# Replacements in an antibody Fv against a MoaD family protein

Target, a MoaD family protein from Desulfurococcaceae: MVKVRVKYFLWLADKAGCSLEEILLDNSTLFGLMEHIKASRPKLSKIIESILQGSSEIIVLVNNSSPRTLNLELKDGDEVVLMPPVSGG

Starting antibody Fv: VH: QVQLVQSGAEVKKPGASVKVSCKASGYRFAVYPMHWVRQAPGQGLEWMGYILPLIDLIKYNEKFRGKATMTSDTSASTAYMELSSLRSDDTAVYYCARSHTVVVIFDYWGQGTTVTVSS VL: DIVMTQSPSTLSASVGDRVTITCKASQDIRIALAWYQQKPGKAPKLLISDATNLQSGVPSRFSGSGSGTEFTLTISSLQPDDFATYFCQQVNQEPETFGQGTKLEIK

A model of the two together, with the target as the first chain:
């Protein structure tokens, strides 16, 4: 099991109900994290599903790097950022 | 239709520089990482790095740090890669390639730009 | 860096043949592997992601398998359009590295 930090930027924080959370994962992949968020944050469920299907323009970063596979192995203390494609407005 | 159109072939002398462009259309340029991959004659492919234009996030393969400089112009939906201090072993085809954030690897590629460095 | 080793380097085959190409990783990459097809003078084309996920528009005669350190691309019934060079790529960690390629030639 690994503990990761998730940051939600802009309106994603409103939908999540927090701007930052720590999540303890059994499935330590990026996919496992996304499934956890989908289950635990209902207002994000459709957004997470679109990320999982590759149809989302939400930016996902792991330790300030762009992942290219959902099977990316996460480590203790990793930071995952979810950021909308627009800067407000 | 997603399309990546690269600038034309270049012939350069050792010590010169070259800037390759990759113009994107058919998608929101700023939110998808743009990668650069090279292929020397008769050789395999080498990943050089990427830029994520919206936040100007740039990651280099350390092998190419100092050799390659990646930039973008979001208003023109164009990515650039400049190679400096060219040597004959920089002769290669240089591709731009788009990745999606978390689902696919390199789903769309430019046609390639041949850079030839000869004395 | 993770070294990706393909075999064979060259494969001669006839239309209708079943062909397999193997890619071995120097360390465990789970399923973080892609397969590409490249024809002369053309950019690579993505065939398979995450070891087994066939890309949209890719014929079903292509399939991928494997996990960990050994992966296989299979073409179940070779067609004339399939004569090309095939590359695997690991995306488990930076720098993402490619296999040296397998050239599939007409016999």

Numbering is sequential along each chain. All structures and outcomes here come from computation, not measurement.

The target site includes hydrophobic strand residues (Ile59, Val60, Met83), a loop carrying Glu57, and a longer loop from Asn64 to Glu73. The starting heavy chain reaches all these regions, while the light chain meets the longer loop.

## Heavy-chain Tyr32→His

Problem. Tyr32 in CDR-H1 rests against target Glu57. What does a smaller ring do?

Solution. Predicted binding is about unchanged, so tyrosine stays. Histidine makes no lasting contact, suggesting that this packing contributes little.

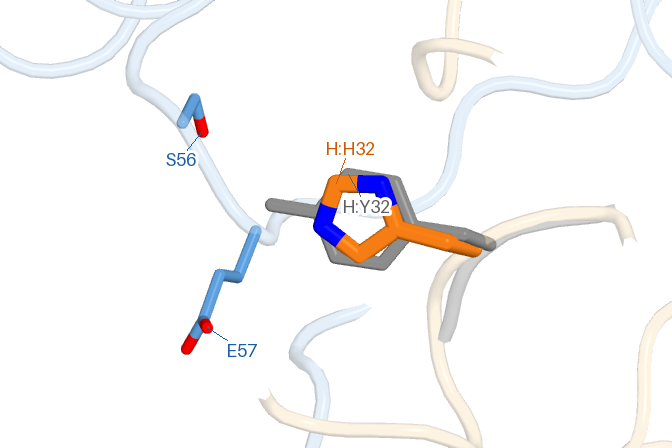
Heavy-chain Tyr32→His, with the old side chain gray, the new one orange, and target Ser56 and Glu57 blue. The close-ups each come from a single predicted structure, whose polar contacts are dashed; the description keeps to bonds found in a majority of the models.

## Heavy-chain Val31→Lys/Val103→Trp

Problem. Val31 in CDR-H1 contacts target Glu57 and Pro85, while Val103 in CDR-H3 grazes target Arg68 and Leu70. How do larger residues fare?

Solution. The variant is far less likely to bind, by the model, and is dropped. It has no reliable pose. Crowding is plausible, but either replacement could be responsible.

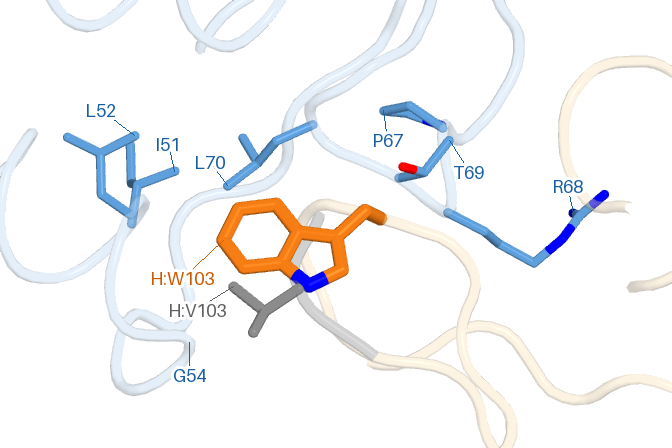
Heavy-chain Val103→Trp laid onto the earlier pose, near target Ile51, Arg68 and Leu70.

## Heavy-chain Tyr50→Asn/His100→Tyr

Problem. Tyr50 in CDR-H2 lies against target Ser66 and hydrogen-bonds to its backbone. His100 in CDR-H3 brushes target Gly54. What follows from replacing both?

Solution. The pair greatly underperforms in silico and is discarded. The model cannot place it confidently. Asparagine may fall short of Ser66, though the new tyrosine could also interfere.

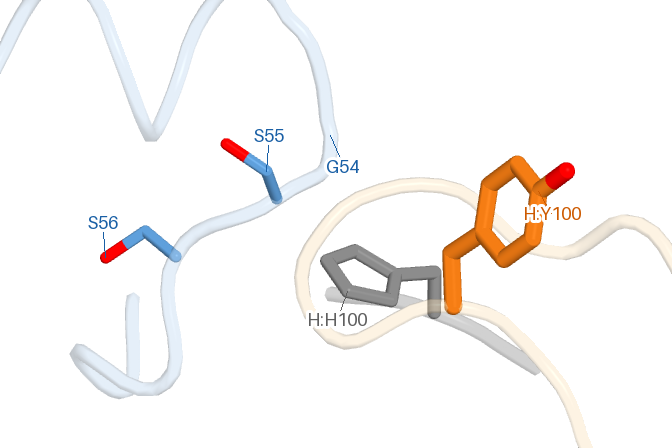
Heavy-chain His100→Tyr beside target Gly54, Ser55 and Ser56.

## Heavy-chain Tyr32→Arg/Val102→Glu

Problem. Tyr32 touches target Glu57, and Val102 in CDR-H3 sits among target Ile51, Val60, Pro67 and Leu70. What happens when both become charged?

Solution. This is predicted to diminish binding sharply, and neither replacement stays. No dependable pose emerges. Burying a carboxylate among hydrophobic residues is probably costly, although its effect is not isolated.

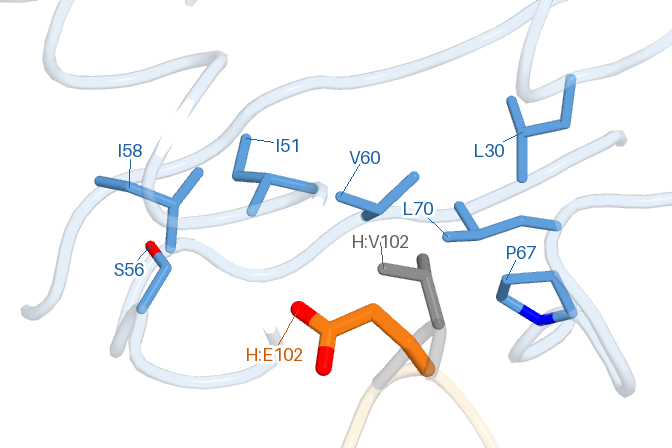
Heavy-chain Val102→Glu among target Ile51, Val60, Pro67 and Leu70.

## Heavy-chain Leu57→Val/Lys59→Thr

Problem. In CDR-H2, Leu57 meets target Asn64 and Lys59 meets target Ser65. What does shortening both do?

Solution. By the model, the variant is much less likely to bind, so it is set aside. Its placement is uncertain, but these shorter, beta-branched side chains may fail to reach the target loop.

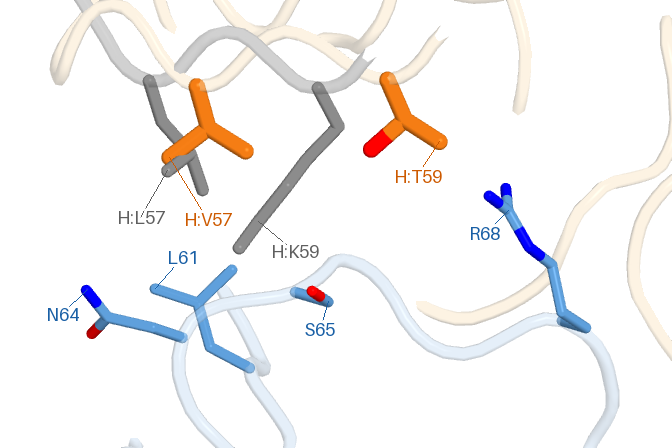
Heavy-chain Leu57→Val/Lys59→Thr near target Leu61, Asn64 and Ser65.

## Heavy-chain Val102→Leu/light-chain Ile31→Lys

Problem. Heavy-chain Val102 occupies the hydrophobic patch around target Val60, and light-chain Ile31 in CDR-L1 contacts target Asn71. How do leucine and lysine compare?

Solution. They underperform by a wide margin in silico and are dropped. Leucine retains target Ile51, Val60 and Leu70 but loses Pro67, while lysine scarcely reaches Asn71. Light-chain Glu96 also stops packing against target Arg68. Either replacement may disturb the fit along this loop.

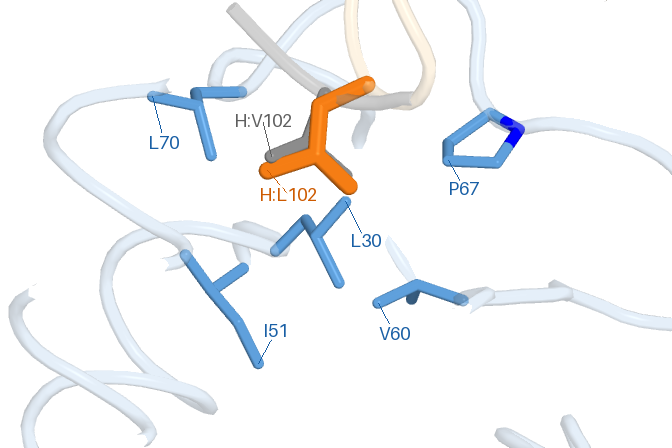
Heavy-chain Val102→Leu among target Ile51, Val60, Pro67 and Leu70.

## Heavy-chain Arg28→Met/Leu52→His

Problem. Arg28 in CDR-H1 forms a salt bridge with target Glu57, and Leu52 in CDR-H2 leans on target Ile59. What is the effect of replacing both?

Solution. The pair is predicted to diminish binding greatly and is discarded. No trustworthy pose results. Losing the charge pair, putting a polar ring against Ile59, or both could explain it.

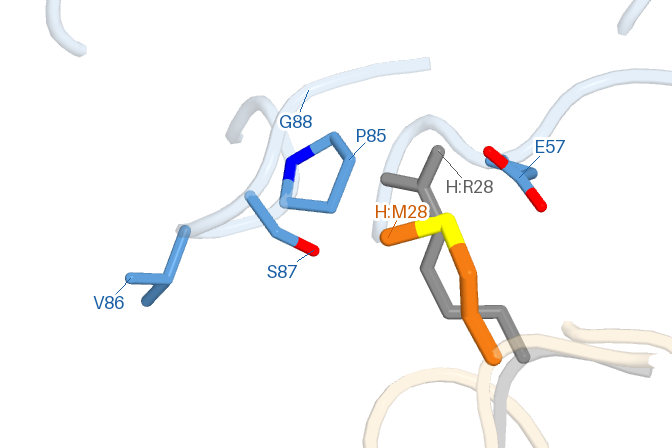
Heavy-chain Arg28→Met near target Glu57 and Pro85.

## Heavy-chain Val103→Gly/light-chain Glu96→Asp

Problem. Heavy-chain Val103 grazes target Arg68 and Leu70. Light-chain Glu96 in CDR-L3 packs and pairs its charge with that arginine. What does trimming both do?

Solution. The variant strongly outperforms the start in silico, becoming the best design so far. Glycine makes a backbone-to-backbone hydrogen bond with target Pro67, aspartate keeps the salt bridge, and heavy-chain Thr101 gains contact with target Glu57. CDR-H3 may settle closer, though neither replacement can take sole credit.

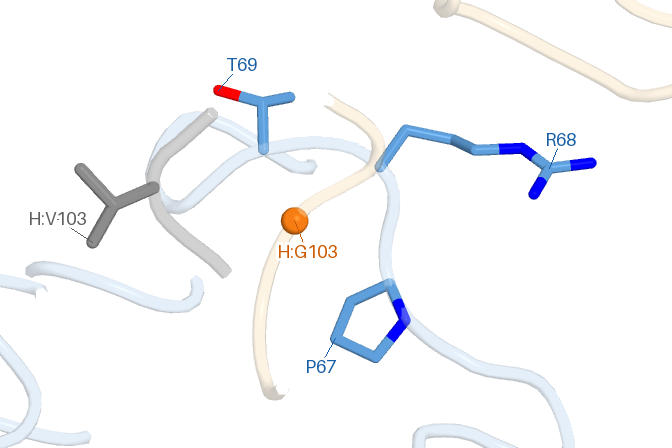
Heavy-chain Val103→Gly near target Pro67, Arg68 and Thr69, with the earlier binder laid onto the variant's pose.

## Heavy-chain Leu54→Arg

Problem. Leu54 in CDR-H2 touches target Ile59 and Val86. How does a long, charged residue fare there?

Solution. It performs about equally in silico, so leucine stays. Arginine lies against target Ile59, Met83 and Pro85, hydrogen-bonding to the proline's backbone. Losses elsewhere, including the salt bridge from light-chain Arg30 to target Glu73, may offset this.

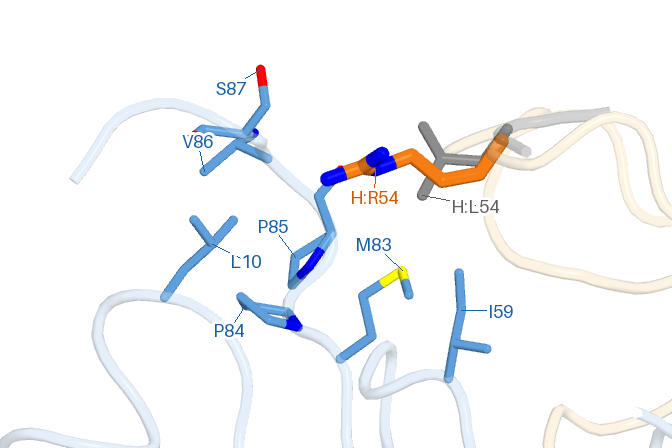
Heavy-chain Leu54→Arg beside target Ile59, Met83, Pro85 and Val86.

## Heavy-chain Ser99→Leu

Problem. Ser99 in CDR-H3 has no persistent target contact. Does a larger, hydrophobic residue matter?

Solution. Leucine is predicted to boost binding and is carried forward. It packs against target Arg68. Heavy-chain His100 and Thr101 gain hydrogen bonds to target Arg68 and Pro67, respectively, and heavy-chain Val102 reaches target Leu30, while some contacts with target Ser56 and Glu57 disappear. Leucine probably helps reseat CDR-H3 along the longer loop.

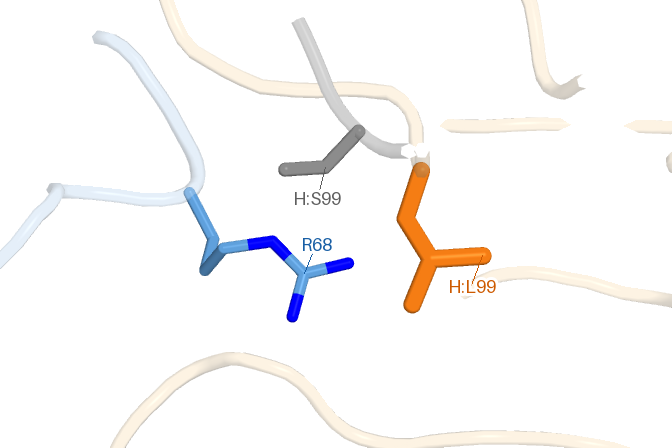
Heavy-chain Ser99→Leu beside target Arg68.

## Heavy-chain Gly103→Thr/Phe106→Glu

Problem. Gly103 now shares backbone hydrogen bonds with target Ser55 and Ser56. Phe106, also in CDR-H3, has no stable target contact. What do threonine and glutamate change?

Solution. The variant is more likely to bind, by the model, and both replacements stay. Threonine keeps those bonds and adds packing against target Ile51 and Ser56, while glutamate finds no steady partner. With CDR-H3 repositioned, a small side chain may now fit at 103, although glutamate could contribute indirectly.

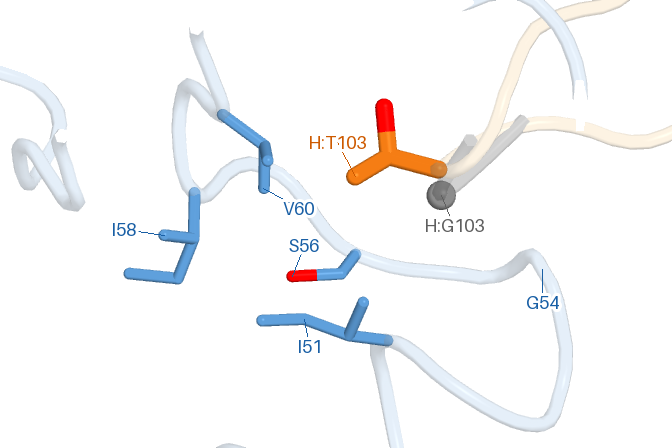
Heavy-chain Gly103→Thr near target Ile51, Gly54 and Ser56.

## Heavy-chain Ile105→Lys/light-chain Arg30→Asn

Problem. Heavy-chain Ile105 in CDR-H3 meets target Gly54 through packing and a backbone hydrogen bond. Light-chain Arg30 in CDR-L1 bonds to target Asn71's backbone and pairs with target Glu73. How does replacing them play out?

Solution. Predicted binding hardly moves, and neither is kept. Lysine still touches Gly54 and bonds to target Gln53's backbone, while asparagine keeps only the Asn71 bond. The Glu73 salt bridge may be dispensable or compensated.

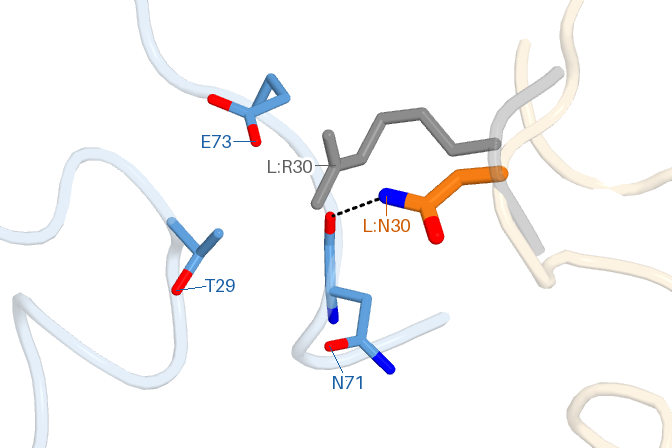
Light-chain Arg30→Asn near target Thr29, Asn71 and Glu73.

## Heavy-chain Arg28→Asn/Val104→Leu

Problem. Arg28 forms its salt bridge with target Glu57 and touches target Pro85. Val104 in CDR-H3 skims target Gly54. What do asparagine and leucine do?

Solution. The variant roughly matches the best design so far in silico and is not adopted. Asparagine packs against and hydrogen-bonds to Glu57, perhaps standing in for the salt bridge. Leucine still only skims Gly54.

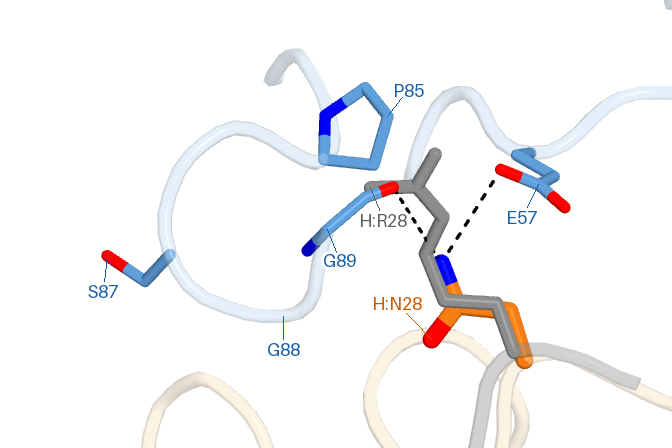
Heavy-chain Arg28→Asn near target Glu57, Pro85 and Ser87.

## Heavy-chain Arg28→Asn

Problem. What if Arg28, which contacts target Glu57 and Pro85, is replaced alone?

Solution. The variant is about as likely to bind, by the model, and arginine stays. Asparagine again bonds to Glu57, suggesting that a neutral polar partner suffices and that heavy-chain Val104→Leu has little effect.

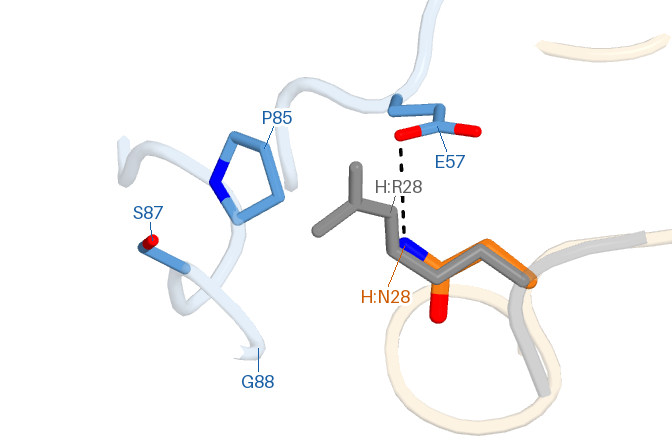
Heavy-chain Arg28→Asn beside target Glu57 and Pro85.

## Heavy-chain Leu99→Glu/Val104→Tyr

Problem. Leu99 rests against target Arg68, and Val104 brushes target Gly54. How do an acid and an aromatic ring compare?

Solution. They underperform in silico and are dropped. Glutamate forms a salt bridge with Arg68 and a hydrogen bond with target Ser66, while tyrosine lies along target Pro67 to Leu70. However, the pose shifts: heavy-chain His100 loses its Arg68 bond, and heavy-chain Val102 leaves target Leu30. The new contacts may displace a better arrangement.

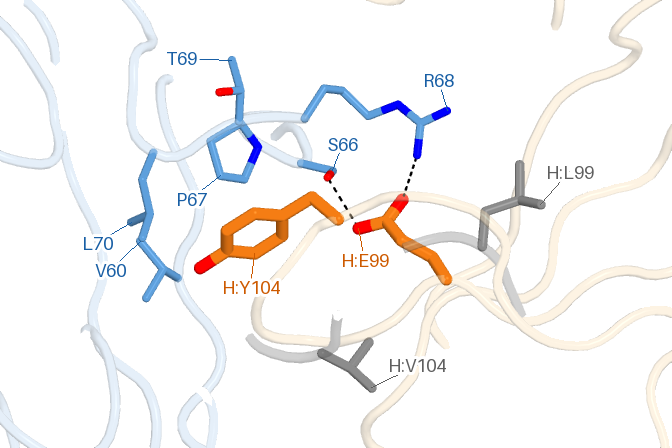
Heavy-chain Leu99→Glu/Val104→Tyr near target Ser66 to Leu70, with the earlier binder laid onto the variant's pose.

## Light-chain Arg30→Asn

Problem. Arg30 bonds to target Asn71's backbone and pairs with target Glu73. What does asparagine do on its own?

Solution. Predicted binding stays about level, and arginine remains. Only the Asn71 bond survives, so the salt bridge appears to add little.

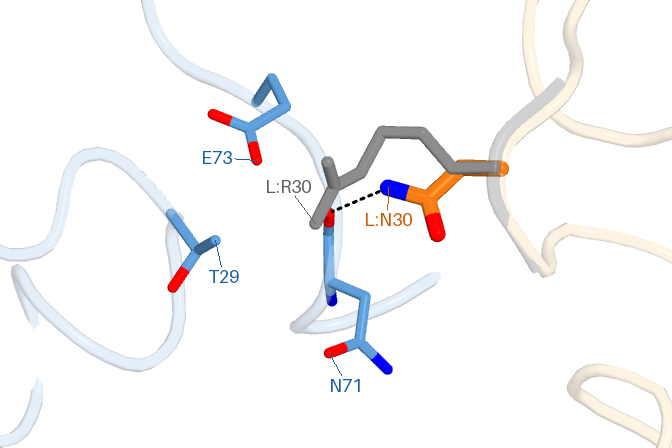
Light-chain Arg30→Asn beside target Asn71 and Glu73.

## The final design and the target's preferences

The best design overall: VH: QVQLVQSGAEVKKPGASVKVSCKASGYRFAVYPMHWVRQAPGQGLEWMGYILPLIDLIKYNEKFRGKATMTSDTSASTAYMELSSLRSDDTAVYYCARLHTVTVIEDYWGQGTTVTVSS VL: DIVMTQSPSTLSASVGDRVTITCKASQDIRIALAWYQQKPGKAPKLLISDATNLQSGVPSRFSGSGSGTEFTLTISSLQPDDFATYFCQQVNQEPDTFGQGTKLEIK

It carries heavy-chain Ser99→Leu/Val103→Thr/Phe106→Glu and light-chain Glu96→Asp. By the model, it is far more likely to bind than the start, and its interface is confidently predicted.

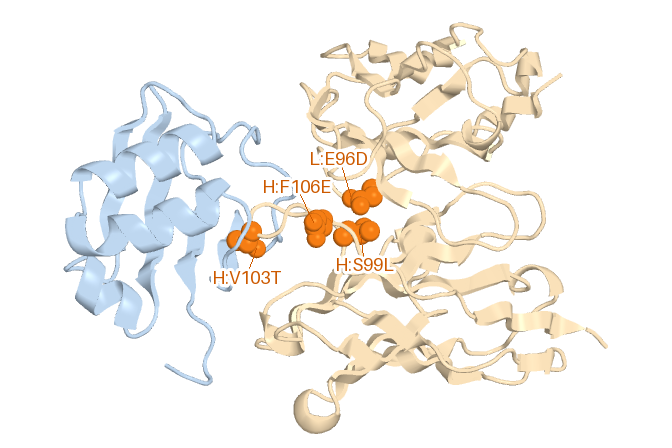
The final complex, with the target pale blue, the binder pale orange and side chains that differ from the start as orange spheres.

The predictions favor a CDR-H3 that hydrogen-bonds along target Gly54 to Ser56 and Pro67 to Arg68. On the heavy chain, they favor leucine at 99 against target Arg68, compact hydrophobic valine at 102, and a small residue such as threonine at 103. An acid at light-chain 96 supplies Arg68's charge partner.

Around this core, they favor keeping heavy-chain Tyr50, Leu57 and Lys59 against target Asn64 to Ser66, and hydrophobic heavy-chain Leu52 against target Ile59. Heavy-chain 28 and light-chain 30 accept either arginine or asparagine as hydrogen-bond donors.

The heavy-chain changes to avoid, judging only from paired replacements, are charge or extra bulk at 102, lysine at 31 with tryptophan at 103, shorter residues at 50, 57 and 59, and added contacts that shift the pose, as with glutamate at 99 and tyrosine at 104.